# Mutating a helical minibinder against a Holospora phosphatase

The starting design is an 82-residue minibinder that lays its first helix across the phosphorylated carbohydrates phosphatase from Holospora.

Target sequence: MFSDSLTRWILLDFDNSLMATERLTVPLLIERFNALYKEYITDPLTESCFYAKFHGKTKKSLCEHLSDYFKIHVKYEDLYHEREHMVINVFRKNCVEMANNVIETLTIARQRYKLALVTNSALFRVFSAMRWAKNKRGEELAKLFGTSFFESGNTPKPLPDVYFFAMNELRTLPMQCLAVEDSVTGAKASIGAGITTFGYTGFSSDCQRSSEQLKAVGVKECFEDWEQFLNLI

Starting binder sequence: SARKLRRIIEIVEFEAEALVDSVAEDIPSLRRLLARYIRELEDIFDRFIRDNGRDLEDVLREVERLKEEFIREFEREKRRRQ

Co-folded model of the target and the binder:
Amino acid sequence: MFSDSLTRWILLDFDNSLMATERLTVPLLIERFNALYKEYITDPLTESCFYAKFHGKTKKSLCEHLSDYFKIHVKYEDLYHEREHMVINVFRKNCVEMANNVIETLTIARQRYKLALVTNSALFRVFSAMRWAKNKRGEELAKLFGTSFFESGNTPKPLPDVYFFAMNELRTLPMQCLAVEDSVTGAKASIGAGITTFGYTGFSSDCQRSSEQLKAVGVKECFEDWEQFLNLI
Amino acid sequence: SARKLRRIIEIVEFEAEALVDSVAEDIPSLRRLLARYIRELEDIFDRFIRDNGRDLEDVLREVERLKEEFIREFEREKRRRQ
């Protein structure tokens, strides 16, 4: 247990924790999948099916599970062709919703904590979403983190590696950290790194089910509204 | 070191984009200034990757100098619009 005099950190997931990126990126993926494979499957992939059976998987794991479920061969290179370019374009065209009250809440949390962003997304994708935030407060959000942005690269969540990388760069220990994740995949990473983890469910289509799934892997507590987070810490 | 430099450059590029975006009116000369600045920052990264042995702190100072120059040019161009 660290004393209050030690620097403490909140390590924050980005996608569907701070900004609602999946509302734009999931339909784009589903459209690509169906364009490639609709003629070889009985029924097309739907958003409902995606969220029920495939949500939160790594890119490789998703290809494997889609292959098994649809009884086809899903090639990583075909499914993810020009993906990052397409994602950036859909962010620019549609703009990206920011979680309600997240800036206000994290600004208050900064009175006691430093903040870092820890993500499976490439940082240019994170900054694109912030640039095209619907509320135009992306720069304000980004400033809360200073330079503490950490992408997983070749060792994606659920591996704990990006959390270890972040803690090493920040010269901090798991006991000095809290994490917020929205997905089982992300929560497994932070918990696997030994970090007390909270679950954000505010962008979930089924908050109760998401909360149950997150708690089942060791998330301490879940919250739907960022204002509630301050009561948990 | 390359990961840290990549991270810093992406932050600086985002800050520059946000600064230009903050101008309510779309000003072509500011867009051209931004594009040139981003190209210069990417050139710094590319040289760092090619030239093993460059000190990261020296490169970061070069990034800071470019940022200061960009801000000065941005303010000058913004004032010309008045």

Near the start of that helix, binder R3 hydrogen-bonds to the backbone of target E151 and rests against F165. Binder R7 touches target L123 and F149, hydrogen-bonds to the T147 backbone and forms a salt bridge with E169. Binder I8 leans on target T147, while binder E10 lies against target F124 and F127 and hydrogen-bonds to the F124 backbone.

Further along, binder I11 meets target F127, T147 and F149, and binder F14 sits among target F127, M130, R131, E139 and A142. Binder E17 and D21 form salt bridges with target R131, and binder A18 touches target E139.

Every structure here, and every gain, loss or lack of change, is a computational estimate rather than a measurement.

## Design 1: A18->V/I38->E

A18->V/I38->E scores above the starting design and becomes the running best. Binder V18 touches target E139 as alanine does, and its larger side chain may cover more of the glutamate's hydrocarbon stem. Position 38, on the binder's second helix, makes no lasting target contact as either residue. The mutations arrive together, so neither can be given the credit.

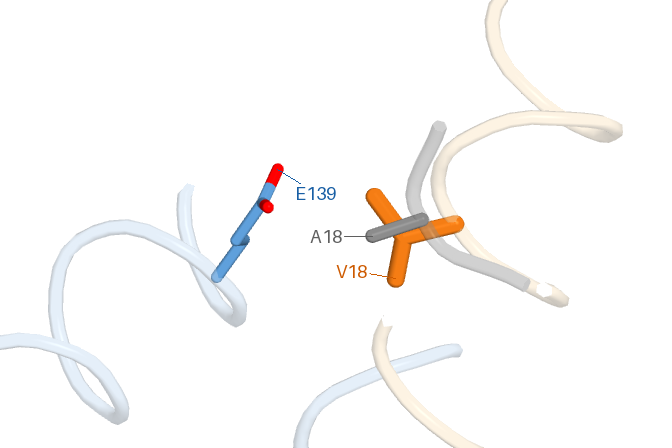
A18->V beside target E139, with the old side chain in gray, the new one in orange and target residues in blue. Each close-up shows one of several predicted models, with close polar atoms joined by dashes; the text counts only contacts that most of the models share.

## Design 2: R7->W/E17->W

R7->W/E17->W is expected to reduce affinity greatly and is dropped. The binder can no longer be placed reliably, so the new contacts are unknown. Tryptophan cannot reproduce the salt bridges to target E169 and R131, and its bulk may be hard to accommodate, but either position could be responsible.

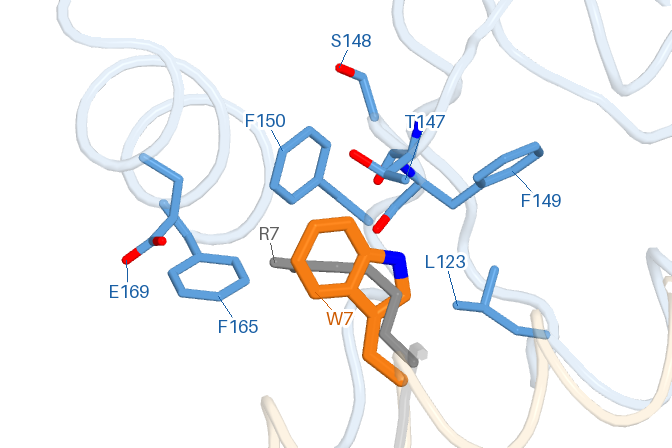
R7->W among target L123, T147, F149, F165 and E169.

## Design 3: R7->N/E10->W

R7->N/E10->W scores below the running best and is not kept. Binder N7 hydrogen-bonds to the backbone of target F149 but gives up arginine's packing, its bond to T147 and its salt bridge. Binder W10 retains target F124 and F127 and adds L123.

Elsewhere, binder I8 leaves target T147, and binder E15 comes close to the similarly negative target E139. These costs may outweigh the new contacts, though they cannot be assigned to one mutation.

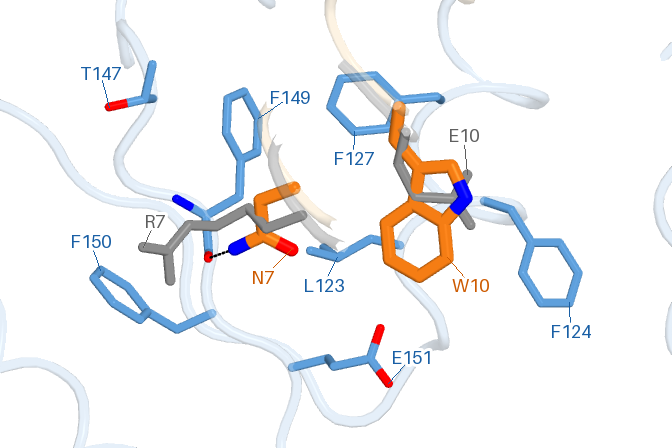
R7->N/E10->W with target L123, F124, F127, T147 and F149.

## Design 4: E17->Q

E17->Q is computed to be about neutral, and the running best keeps E17. Glutamine still lies against target R131 but lacks the charge for a salt bridge. That bridge therefore seems to add little, perhaps because binder D21 also pairs with R131.

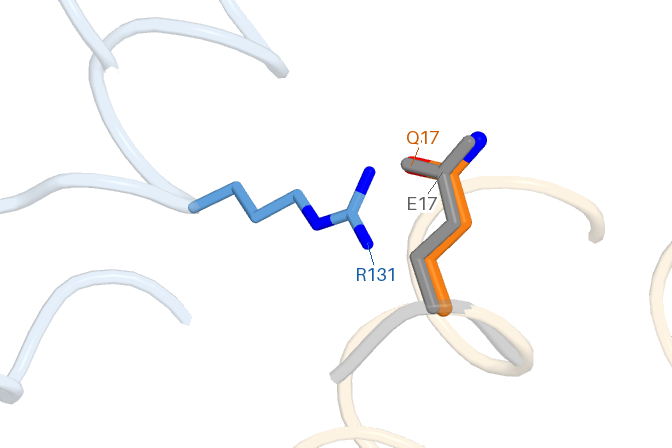
E17->Q next to target R131.

## Design 5: I8->M

I8->M scores roughly level with the running best and is not carried forward. Both side chains touch target T147, which suggests that a branched or a flexible hydrophobic residue serves equally well here.

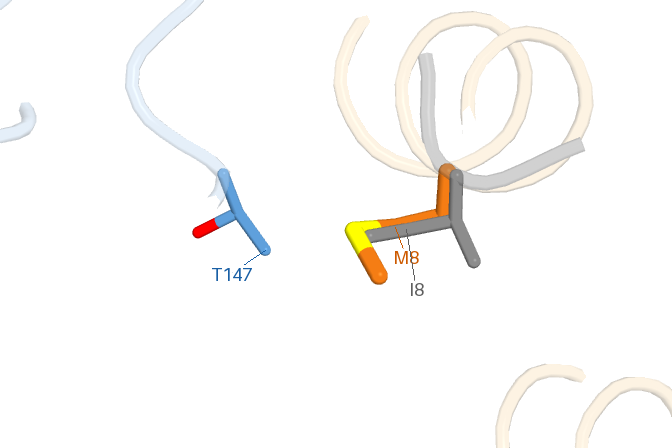
I8->M next to target T147.

## Design 6: R7->V/F14->T

R7->V/F14->T is computed to be strongly unfavorable and is discarded. No dependable binding arrangement emerges. Valine lacks arginine's reach and charge, and threonine offers far less surface than phenylalanine to target F127, M130 and A142. Both new residues also branch close to the backbone, which suits helices poorly. The pair does not separate these possible causes.

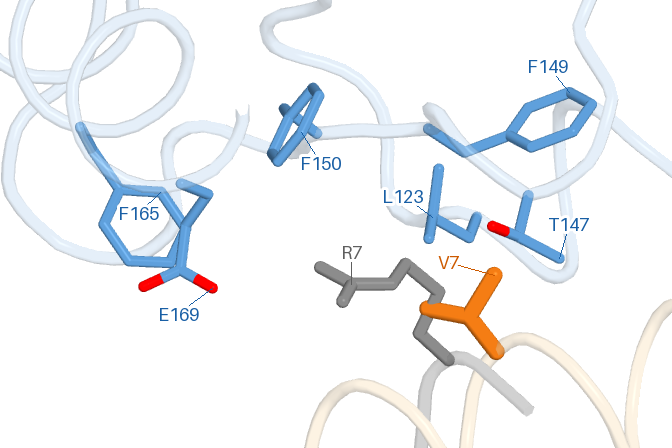
R7->V with target L123, T147, F149 and E169.

## Design 7: I11->L/V18->A

With I11->L/V18->A, affinity is expected to fall, so the running best stands. Binder L11 meets the same target residues as isoleucine, F127, T147 and F149, and binder A18 still touches target E139. The contacts do not explain the loss. A subtly poorer fit at position 11, the return to alanine at 18, or both could lie behind it.

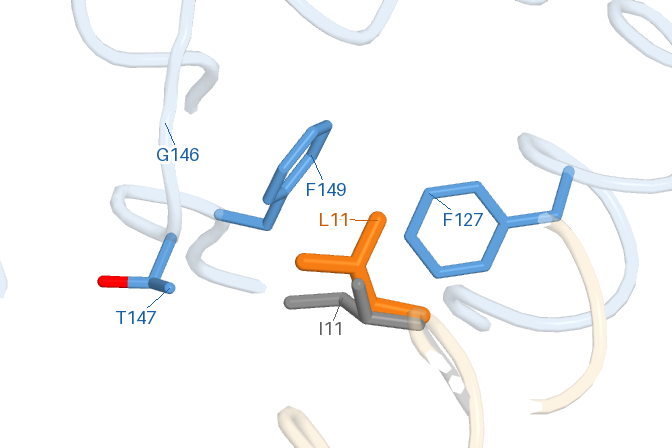
I11->L with target F127, G146, T147 and F149.

## Design 8: E10->D/I11->V

E10->D/I11->V scores far below the running best and is set aside. Each side chain is a carbon smaller. Binder D10 keeps target F127, trades F124 for L123 and places its negative charge near target E151. Binder V11 keeps target F127 and F149, but neither it nor binder I8 now reaches T147. Charge repulsion and looser packing along that target loop may both contribute.

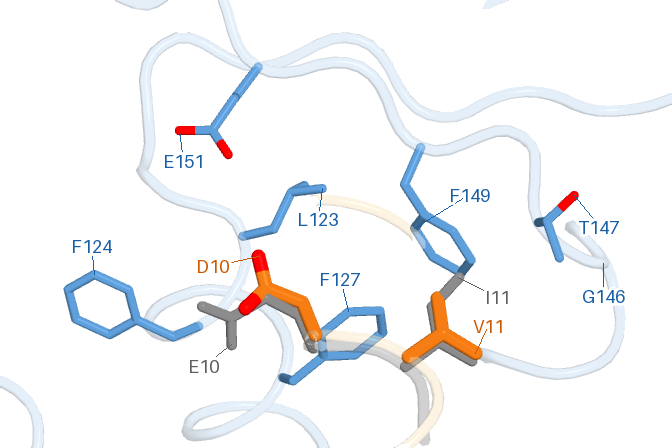
E10->D/I11->V with target L123, F124, F127, T147, F149 and E151.

## Design 9: N52->G

N52->G leaves predicted affinity essentially unchanged and is not adopted. The residue lies in a binder loop and has no persistent target contact before or after, consistent with a position that tolerates glycine's flexibility.

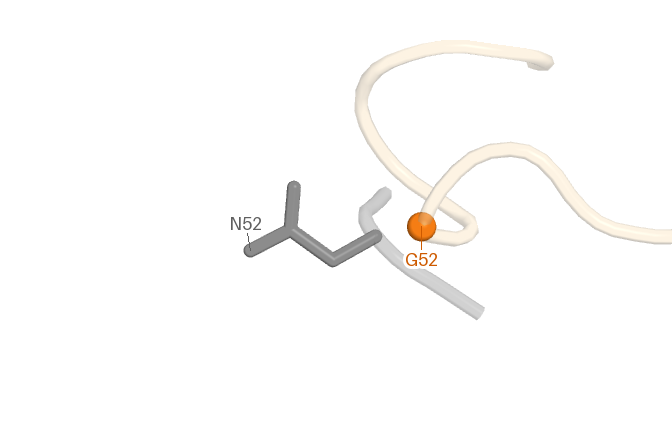
N52->G in a binder loop, with no target residue near enough to draw.

## Design 10: F14->H

F14->H is expected to reduce affinity sharply, and phenylalanine stays. The binder's placement becomes uncertain. Histidine is aromatic but smaller and more polar, and probably a poor match for target F127, M130 and A142 and the hydrocarbon stems of R131 and E139. As a lone mutation, it ties the loss to position 14.

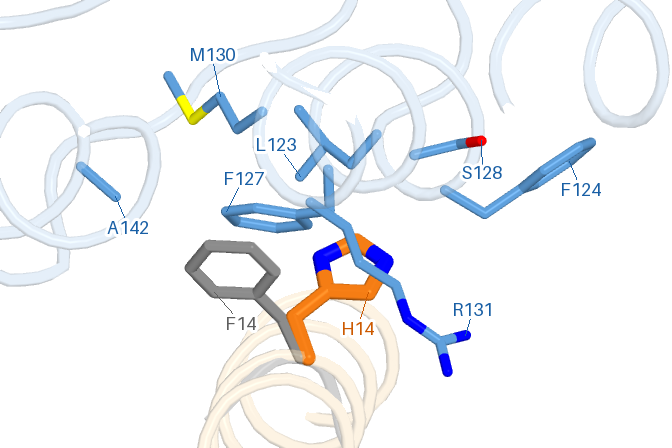
F14->H laid onto the earlier design's pose, with target F127, M130, R131 and A142.

## Design 11: F14->E

F14->E falls far below the running best and is dropped. Again the prediction settles on no reliable complex. Glutamate could in principle pair with target R131, but it would put a charge against nonpolar surface and near target E139. Together with the histidine result, this suggests that the site needs a large hydrophobic group.

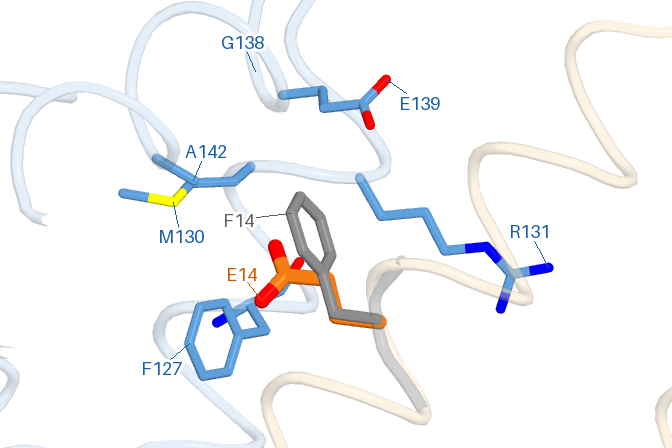
F14->E laid onto the earlier design's pose, with target F127, M130, R131, E139 and A142.

## Design 12: R7->M

R7->M is expected to enhance affinity and joins A18->V/I38->E in the running best. Binder M7 keeps contact with target L123 and F149 and nestles against T147, giving up the backbone hydrogen bond there and the salt bridge to E169.

A flexible, uncharged chain plausibly suits this largely nonpolar patch without the cost of stripping water from arginine. Tryptophan, asparagine and valine may lack the same mix of reach and shape, but each appears only alongside another mutation, so their own effects remain uncertain.

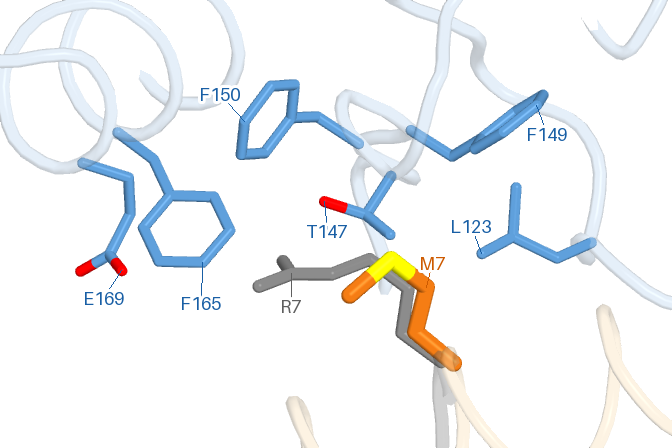
R7->M with target L123, T147, F149 and E169.

## Design 13: E13->I

E13->I is computed to be highly unfavorable and is not kept. Neither residue at this first-helix position holds a steady contact with the target, yet the binder shifts and its M7 loses target F149. Local contacts do not explain the shift. One possibility is that an extra hydrophobic residue alters how the helix prefers to lie.

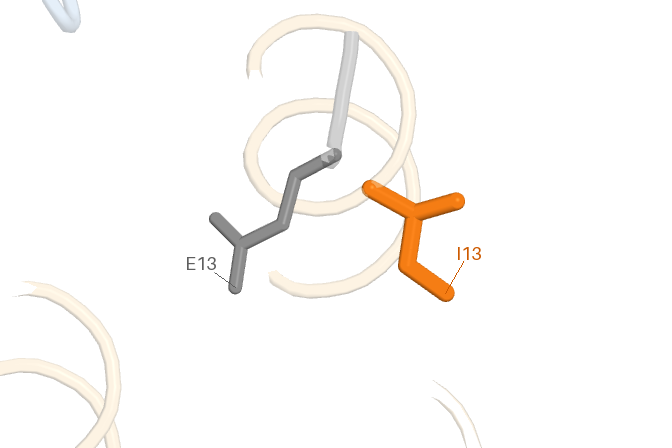
E13->I on the binder's first helix, with no target residue near enough to draw.

## Design 14: R3->E/F14->G

R3->E/F14->G scores far below the running best and is discarded. The modelled complex is too uncertain to supply new contacts. Glycine removes the ring at position 14 and tends to loosen helices, while glutamate puts a negative charge where binder R3 meets target E151 and F165. The earlier single mutations suggest that losing F14 could suffice, so the effect of R3->E is unresolved.

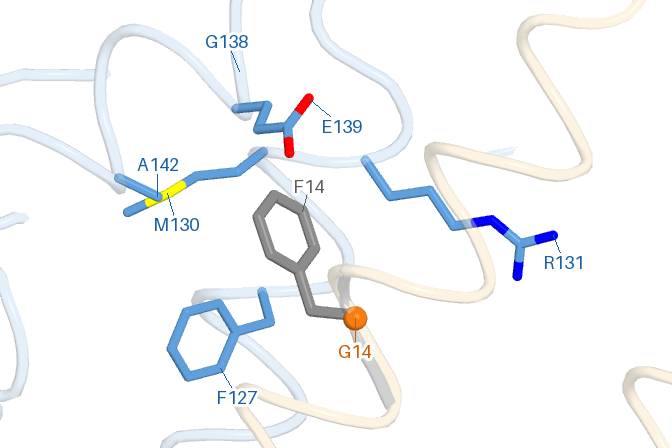
F14->G laid onto the earlier design's pose, with target F127, M130, R131, E139 and A142.

## Design 15: I11->L

I11->L is expected to reduce affinity greatly, so isoleucine remains. No trustworthy placement is found. Leucine matches isoleucine in size but branches further from the backbone, suggesting that shape matters against target F127, T147 and F149. This agrees in direction with I11->L/V18->A, although that smaller loss occurs with different residues at binder positions 7 and 18.

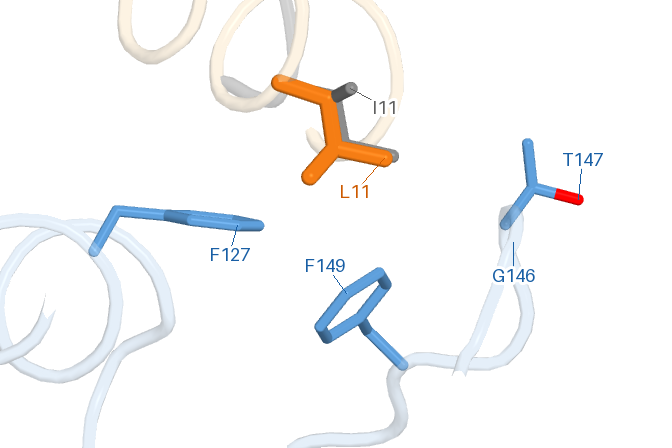
I11->L laid onto the earlier design's pose, with target F127, G146, T147 and F149.

## Final design: R7->M/A18->V/I38->E

The best design overall is design 12, which carries R7->M/A18->V/I38->E. It scores far above the starting design, and its interface is predicted with confidence.

Final binder sequence: SARKLRMIIEIVEFEAEVLVDSVAEDIPSLRRLLARYERELEDIFDRFIRDNGRDLEDVLREVERLKEEFIREFEREKRRRQ

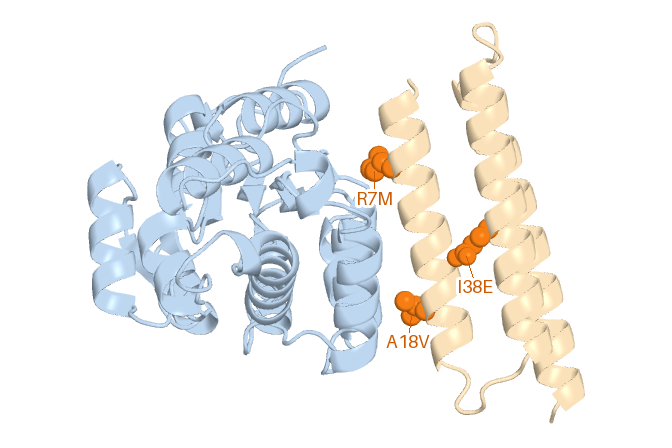
The whole final complex, with the target in pale blue, the binder in pale orange and the side chains of R7->M/A18->V/I38->E as orange spheres.

## What this target wants from a binder

The predictions favor a helix with a hydrophobic stripe at binder positions 7, 11 and 14. They prefer flexible methionine at 7 against target L123, T147 and F149, isoleucine at 11 between target F127, T147 and F149, and phenylalanine at 14 beside target F127, M130 and A142.

Around that stripe, the favored binder keeps R3 at target E151 and F165, E10 over target F124 and F127, and D21 paired with target R131, though none is tested alone. Binder V18 and E38 are supported as a pair. Methionine at 8, glutamine at 17 and glycine at 52 are tolerated.

The predictions disfavor polar or charged replacements for binder F14, leucine at 11, shortening positions 10 and 11 together, and isoleucine at 13, even though that position has no steady target contact. More tentatively, they argue against paired tryptophans at 7 and 17, and against bringing acidic binder side chains close to target E139 or E151.